The target is a Tat pathway signal protein from Burkholderiaceae.

Target sequence: MTRRQFLSAFVAGGALLVPPVARAIDPGFWTRERQLWIRRDRPGRAREEFRVIYWANGQYDYNNYIRLCYLFRDSLTEDVAAINARLLDLMYGMQRWTELEAGVLLPIDLLSGYRTISHNRSLENAASNSEHPRGNAGDIRFPSVAPSITARRAKYFQMGGVGVYPSFTHVDVGRVREFVGKLPKRASQ

Starting binder: MDFFERFGFTREERELFERFEREFREYLREYKKRGFDPYSREGQEIRFEFIMFLLDMFLSRRRR

The predicted pose of the binder on its target:
Amino acid sequence: MTRRQFLSAFVAGGALLVPPVARAIDPGFWTRERQLWIRRDRPGRAREEFRVIYWANGQYDYNNYIRLCYLFRDSLTEDVAAINARLLDLMYGMQRWTELEAGVLLPIDLLSGYRTISHNRSLENAASNSEHPRGNAGDIRFPSVAPSITARRAKYFQMGGVGVYPSFTHVDVGRVREFVGKLPKRASQ
Amino acid sequence: MDFFERFGFTREERELFERFEREFREYLREYKKRGFDPYSREGQEIRFEFIMFLLDMFLSRRRR
Repeated sequence: MTRRQFLSAFVAGGALLVPPVARAIDPGFWTRERQLWIRRDRPGRAREEFRVIYWANGQYDYNNYIRLCYLFRDSLTEDVAAINARLLDLMYGMQRWTELEAGVLLPIDLLSGYRTISHNRSLENAASNSEHPRGNAGDIRFPSVAPSITARRAKYFQMGGVGVYPSFTHVDVGRVREFVGKLPKRASQ
Repeated sequence: MDFFERFGFTREERELFERFEREFREYLREYKKRGFDPYSREGQEIRFEFIMFLLDMFLSRRRR
């Protein structure tokens, strides 16, 4: 849905219910870029870090989207898969929310992204119907932010599943749900 | 401290947010009667844009 369609849906669905703030929506809002600052640290590897505008002028930037898909690749197999763009939007929103509360922009630490089906099955306590093999999920952390706080921010979007683990937060763009995860015998990778 | 106080929302900003949220819920209720799924891609996009509009507004105020 475009921003114009969004406003038209308010008018078409209930003209008497059109909120005054919708008429005052800043035109600049609809053209603002979406940037992600996201990084990945793995043992024995150099940090991978991107600060990229992945959406601008009403559309996703293909080259920067592909760079993000590369960052999300399976840590075990190095397989790259298409990451659901809605997951990127969710992470963008969470980063903006975190910036508002922290007073400073903080990067996203990506602990796990895409997983092949076999890799996902090899993990202790991994759900058989996990969203990681679909490119719909990420296990993330913000520096100095508790996983439960990150989860609360993710839940507000109502875009998918949110799981709280001791050291990270699982987010996905599958069925809206909440859960508490147990720490596996090995840290999630 | 509640969400609005934590972000430094004025009473007017809080009232706008609450009004917008109420009208958004009414919009979804009316479309749900027609078979619209608020958890569909379209419904989620509408909610996302609403939240980002508010966050951007308050981030802009923090930079003043």

All structures and binding effects here are predicted by computer, not measured in a laboratory.

The first variant carries Gln44→Asn + Met52→Lys and is predicted to bind far worse than the starting binder, our initial running best. Both sit on the binder's third helix, where Gln44 hydrogen-bonds to the target's Arg86 and Met52 nestles among its Phe29, Tyr92, Gly93, Arg96 and Phe157. The variant yields no reliable complex. Burying lysine's charge in that largely aromatic pocket is a likely problem, though the shorter asparagine may contribute.

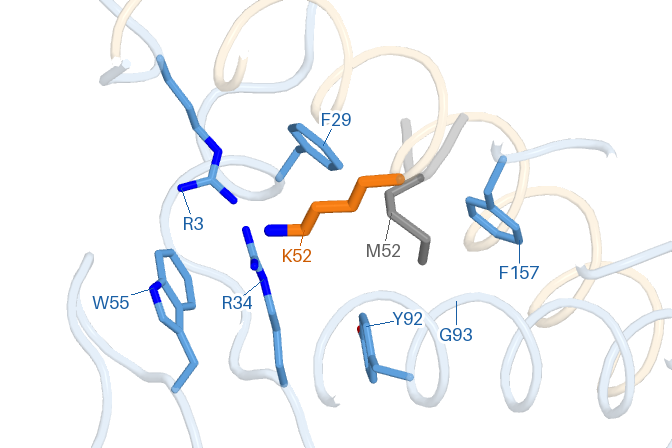
Met52→Lys laid onto the earlier pose near the target's Phe29, Tyr92 and Phe157, with the old side chain gray, the new one orange and target residues blue. Here and below, any dashes link polar atoms that lie close in one sampled model; the text goes by what most predictions agree on, which may be fewer bonds.

Leu55→Lys, placed in the running best, sharply weakens predicted binding. One turn along from Met52, Leu55 rests against the target's Trp97. With lysine there, the binder finds no convincing placement, suggesting that this spot needs a hydrophobic side chain.

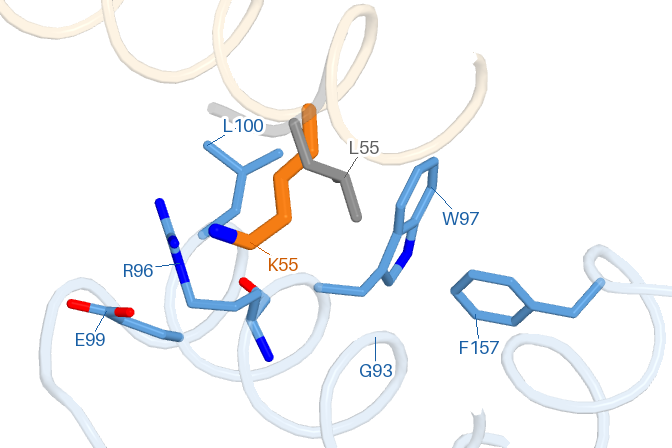
Leu55→Lys beside the target's Arg96, Trp97 and Leu100.

Arg47→Lys + Leu55→His + Arg62→Glu seems to hurt modelled binding badly. The binder's Arg47 hydrogen-bonds to the target backbone at Tyr156 and Phe157, and its Arg62 does so at Leu100. Lysine offers fewer hydrogen-bonding options, glutamate cannot donate to a carbonyl, and histidine brings polarity to the target's Trp97. Any could explain why no dependable complex emerges.

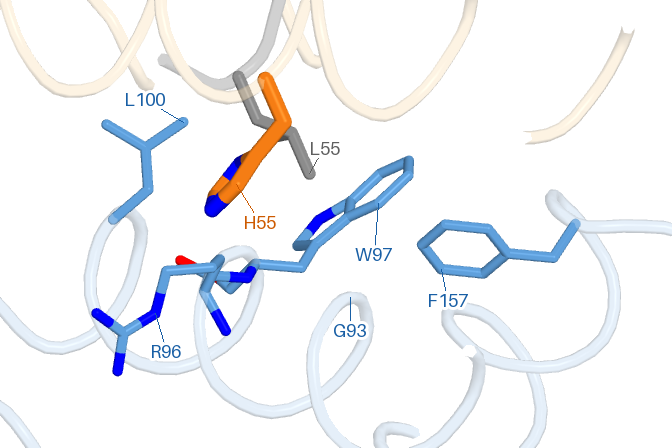
Leu55→His laid onto the earlier pose near the target's Trp97 and Leu100.

The binder with Glu30→Leu is predicted to be comparable to the running best. Glu30, on the second helix, has no lasting partner, whereas leucine reaches the target's Leu17. The binder also shifts, rearranging contacts around the target's Phe29. The new hydrophobic contact brings no net benefit, and the mutation is dropped.

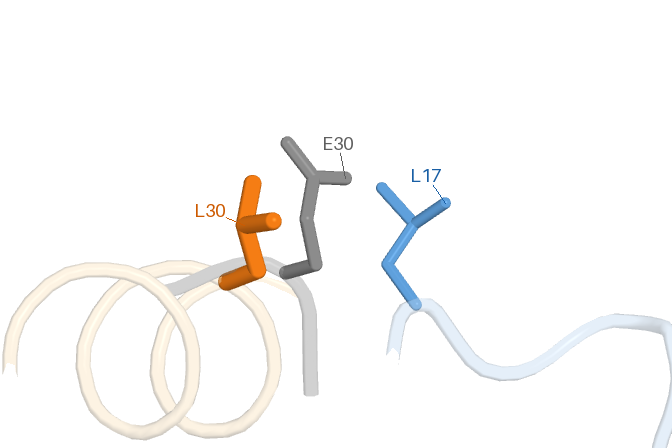
Glu30→Leu by the target's Leu17, with the old binder laid onto the new pose.

Prediction places Ile46→Leu level with the running best. This third-helix position loses its contact with the target's Phe6, while the binder's Asp56 gains a salt bridge to the target's Arg96. Either the changes offset each other or neither matters much. Ile46 stays.

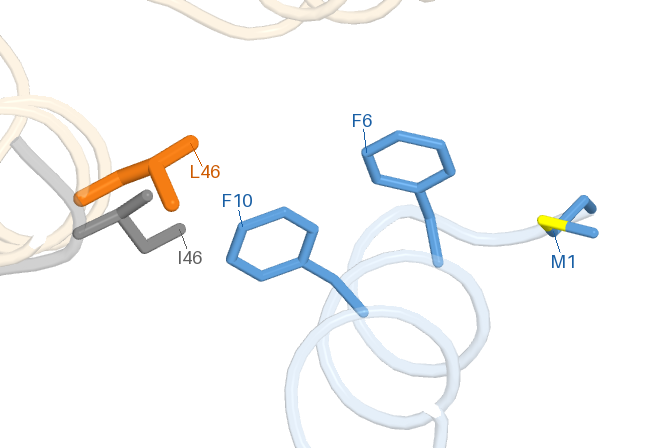
Ile46→Leu near the target's Met1, Phe6 and Phe10.

Carrying Glu23→Trp, the binder outperforms the running best in predicted binding. On the second helix, Glu23 only grazes the target's Pro19 and Pro20, while tryptophan's broad ring lies against its Phe10. The binder resettles, giving up a salt bridge to the target's Glu101 but bringing its own Phe4 onto the target's Tyr156 and its Phe9 onto Trp97 and Leu100. The added hydrophobic contact probably outweighs the losses, and Trp23 is kept.

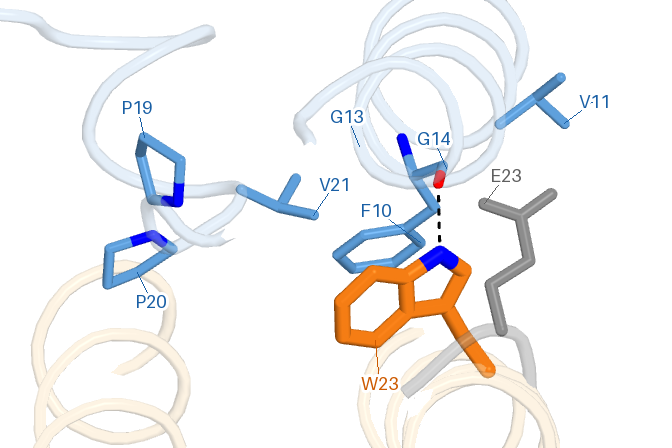
Glu23→Trp near the target's Phe10, Pro19 and Pro20.

Adding Glu15→Gln + Arg47→Tyr + Ile51→Asp shifts predicted binding far in the unfavorable direction, leaving no trustworthy complex. Glu15 has no regular partner, but Arg47 bonds to the target's Tyr156 backbone, and Ile51 sits among the target's Trp97, Tyr156 and Phe157. Forcing a carboxylate between those rings looks costly, although losing the arginine may matter too.

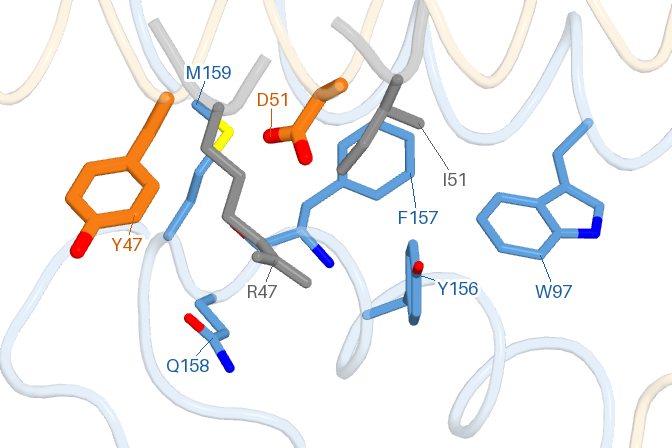
Ile51→Asp + Arg47→Tyr laid onto the earlier pose near the target's Trp97, Tyr156 and Phe157.

Phe4→Leu + Phe53→His + Leu59→Met appears to help binding in the model. Leu4, on the first helix, still touches the target's Tyr156, and Met59 keeps leucine's partners, the target's Arg96, Glu99 and Leu100. His53 loses the target's Ala22 but stays against Ile25 and Asp26, where a polar ring may suit the acidic neighbor better. None can be credited separately, and all three enter the running best.

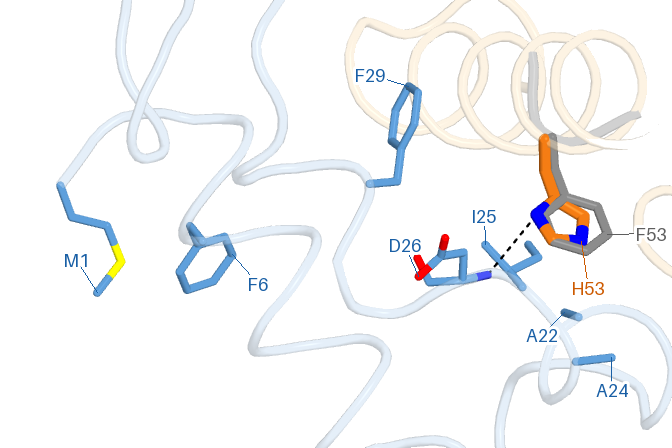
Phe53→His beside the target's Ala22, Ile25 and Asp26.

With Arg25→Glu + Tyr39→Leu + Glu49→Ala, the binder is a stronger predicted hit than the running best. Position 25 has no stable contact either way, and Leu39, in a loop, keeps the target's Val176 while releasing Gln158. Ala49 gives up glutamate's hydrogen bond to the target's Trp30 and contact with Phe29, fitting against Ala22, Ile25 and Trp30. The binder also gains contacts with the target's Pro19 and Val21. A small, uncharged residue may suit this hydrophobic patch, but the gain belongs to the trio, which carries forward.

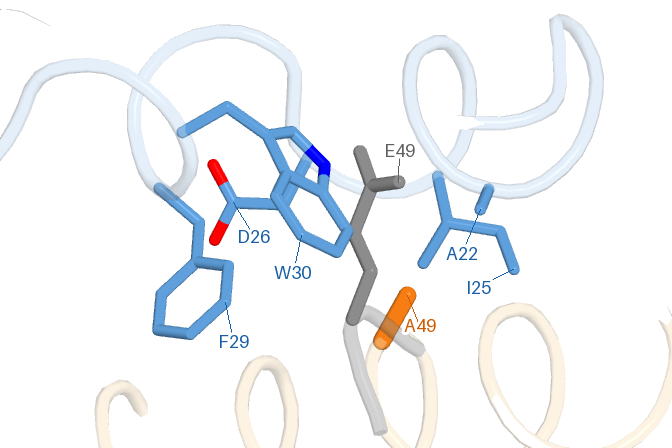
Glu49→Ala among the target's Ala22, Ile25, Phe29 and Trp30.

Leu55→Ile falls below the running best in predicted binding. Isoleucine touches more of the target, adding Arg96 and Leu100 to Trp97, but the binder moves and its Phe3 and Leu4 lose the target's Tyr156. Branching next to the backbone may spoil the fit, so shape seems to matter here alongside hydrophobicity.

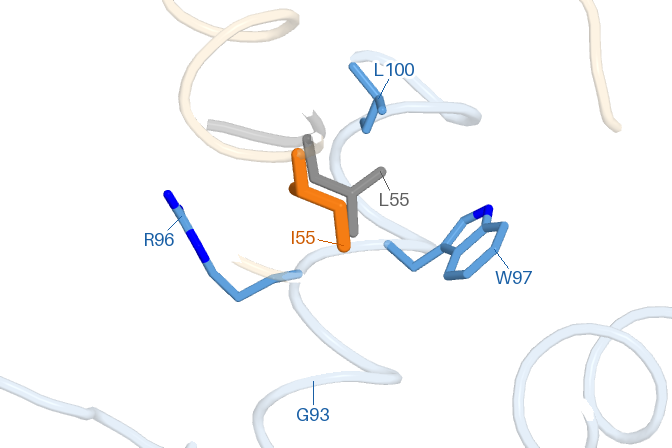
Leu55→Ile beside the target's Arg96, Trp97 and Leu100.

The variant carrying Phe24→Met + Phe58→Leu is expected to match the running best. Met24 just brushes the target's Tyr156, and Leu58 covers the target's Leu100 as phenylalanine does. Contacts near the binder's N-terminus reshuffle without net gain. Position 58 apparently tolerates a smaller hydrophobic residue, but neither mutation is retained.

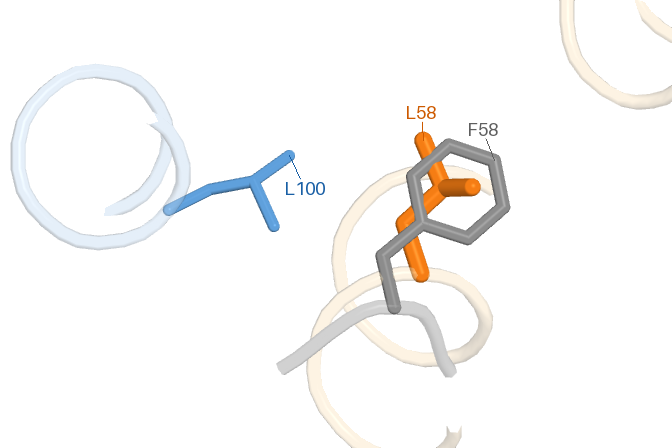
Phe58→Leu next to the target's Leu100.

Introducing Phe50→Ile + Leu55→Ile greatly reduces predicted binding. Ile50 still meets the target's Ile25, and Ile55 again touches its Arg96, Trp97 and Leu100. Elsewhere, the binder's Phe7 loses the target's Arg153, and its Ala49 loses Ala22. The drop exceeds that of Leu55→Ile alone, so removing Phe50's ring probably adds harm, though the contacts hardly explain how much.

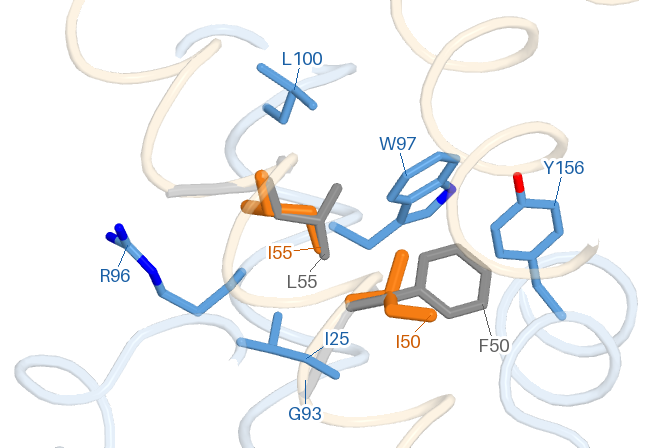
Phe50→Ile + Leu55→Ile near the target's Ile25, Trp97 and Leu100.

Gln44→Trp looks very damaging to computed binding. Glutamine hydrogen-bonds to the target's Arg86 and Gln158 backbone. Tryptophan makes neither bond, leaning instead on the target's Arg86, Met159 and Val173, and the displaced binder lets go of the target's Pro19. Bulk seems a poor substitute for well-placed polar bonds.

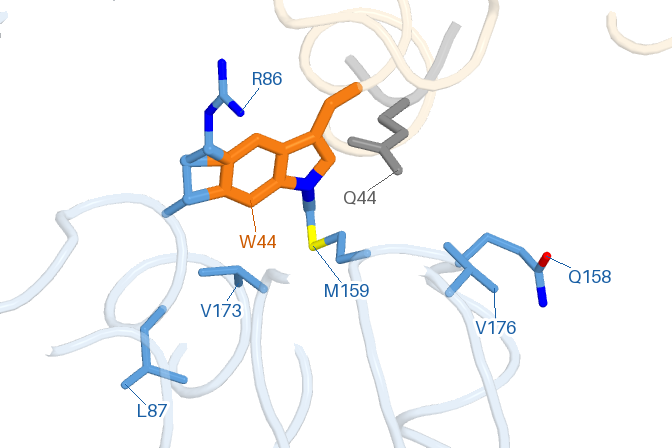
Gln44→Trp among the target's Arg86, Gln158, Met159 and Val173.

The Glu45→Asp binder is, by prediction, on a par with the running best. The shorter acid, early in the third helix, keeps its contact with the target's Pro19 and adds Trp30. That makes no clear difference, so the running best stands.

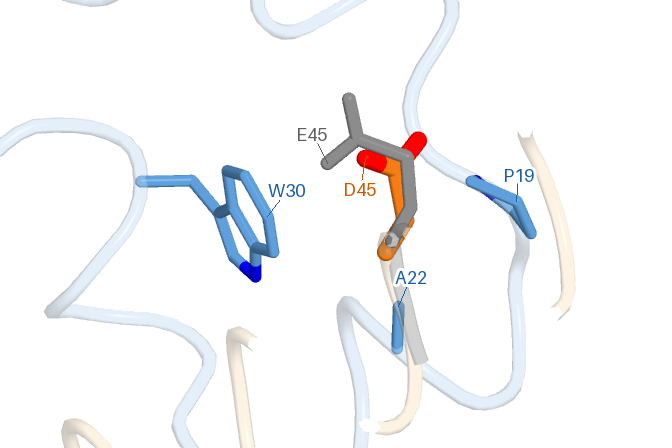
Glu45→Asp beside the target's Pro19 and Trp30.

Prediction puts Glu26→Ala + Glu45→Asp above the running best. Asp45 again touches the target's Pro19 and Trp30, and now also forms a salt bridge with its Arg86. Position 26, on the second helix, makes no consistent contact before or after. Since Asp45 alone is neutral, Ala26 seems to contribute indirectly, perhaps by stabilizing its helix or removing a charge. Both are kept.

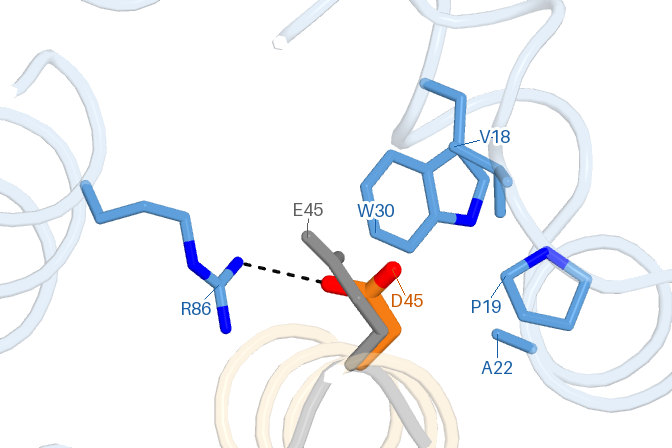
Glu45→Asp near the target's Pro19, Trp30 and Arg86.

This last variant is the best overall, with a confidently modelled interface and far better predicted binding than the start. It carries Phe4→Leu + Glu23→Trp + Arg25→Glu + Glu26→Ala + Tyr39→Leu + Glu45→Asp + Glu49→Ala + Phe53→His + Leu59→Met.

Final binder: MDFLERFGFTREERELFERFERWFEAYLREYKKRGFDPLSREGQDIRFAFIMHLLDMFMSRRRR

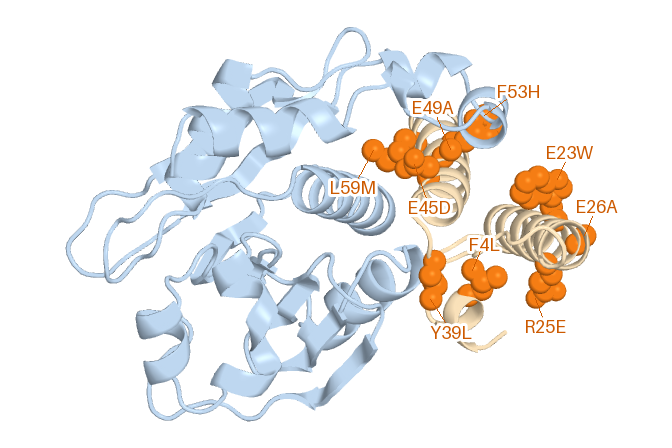
The final complex, with the target pale blue, the binder pale orange and side chains that differ from the start as orange spheres.

For this target, the predictions favor a helix with a hydrophobic face. The binder's Phe48, Ile51, Met52 and Leu55 fill the surface around the target's Phe29, Trp97, Tyr156 and Phe157, and its Phe58 and Met59 cover Leu100. Leucine is the best residue tried at 55, and phenylalanine appears preferable at 50. Facing the target's stretch from Pro19 to Trp30, the favored designs have a large aromatic at 23, alanine at 49 and histidine at 53, the last two adopted only alongside other mutations.

Polar side chains frame that core. The binder's Gln44 and Asp45 engage the target's Arg86, its Arg47 and Arg62 bond to the target backbone, and its Asp56 and Arg63 pair with opposite charges. The predictions argue against putting charged or polar residues at 51, 52 or 55, branching next to the backbone at 55, and trading Gln44's hydrogen bonds for bulk.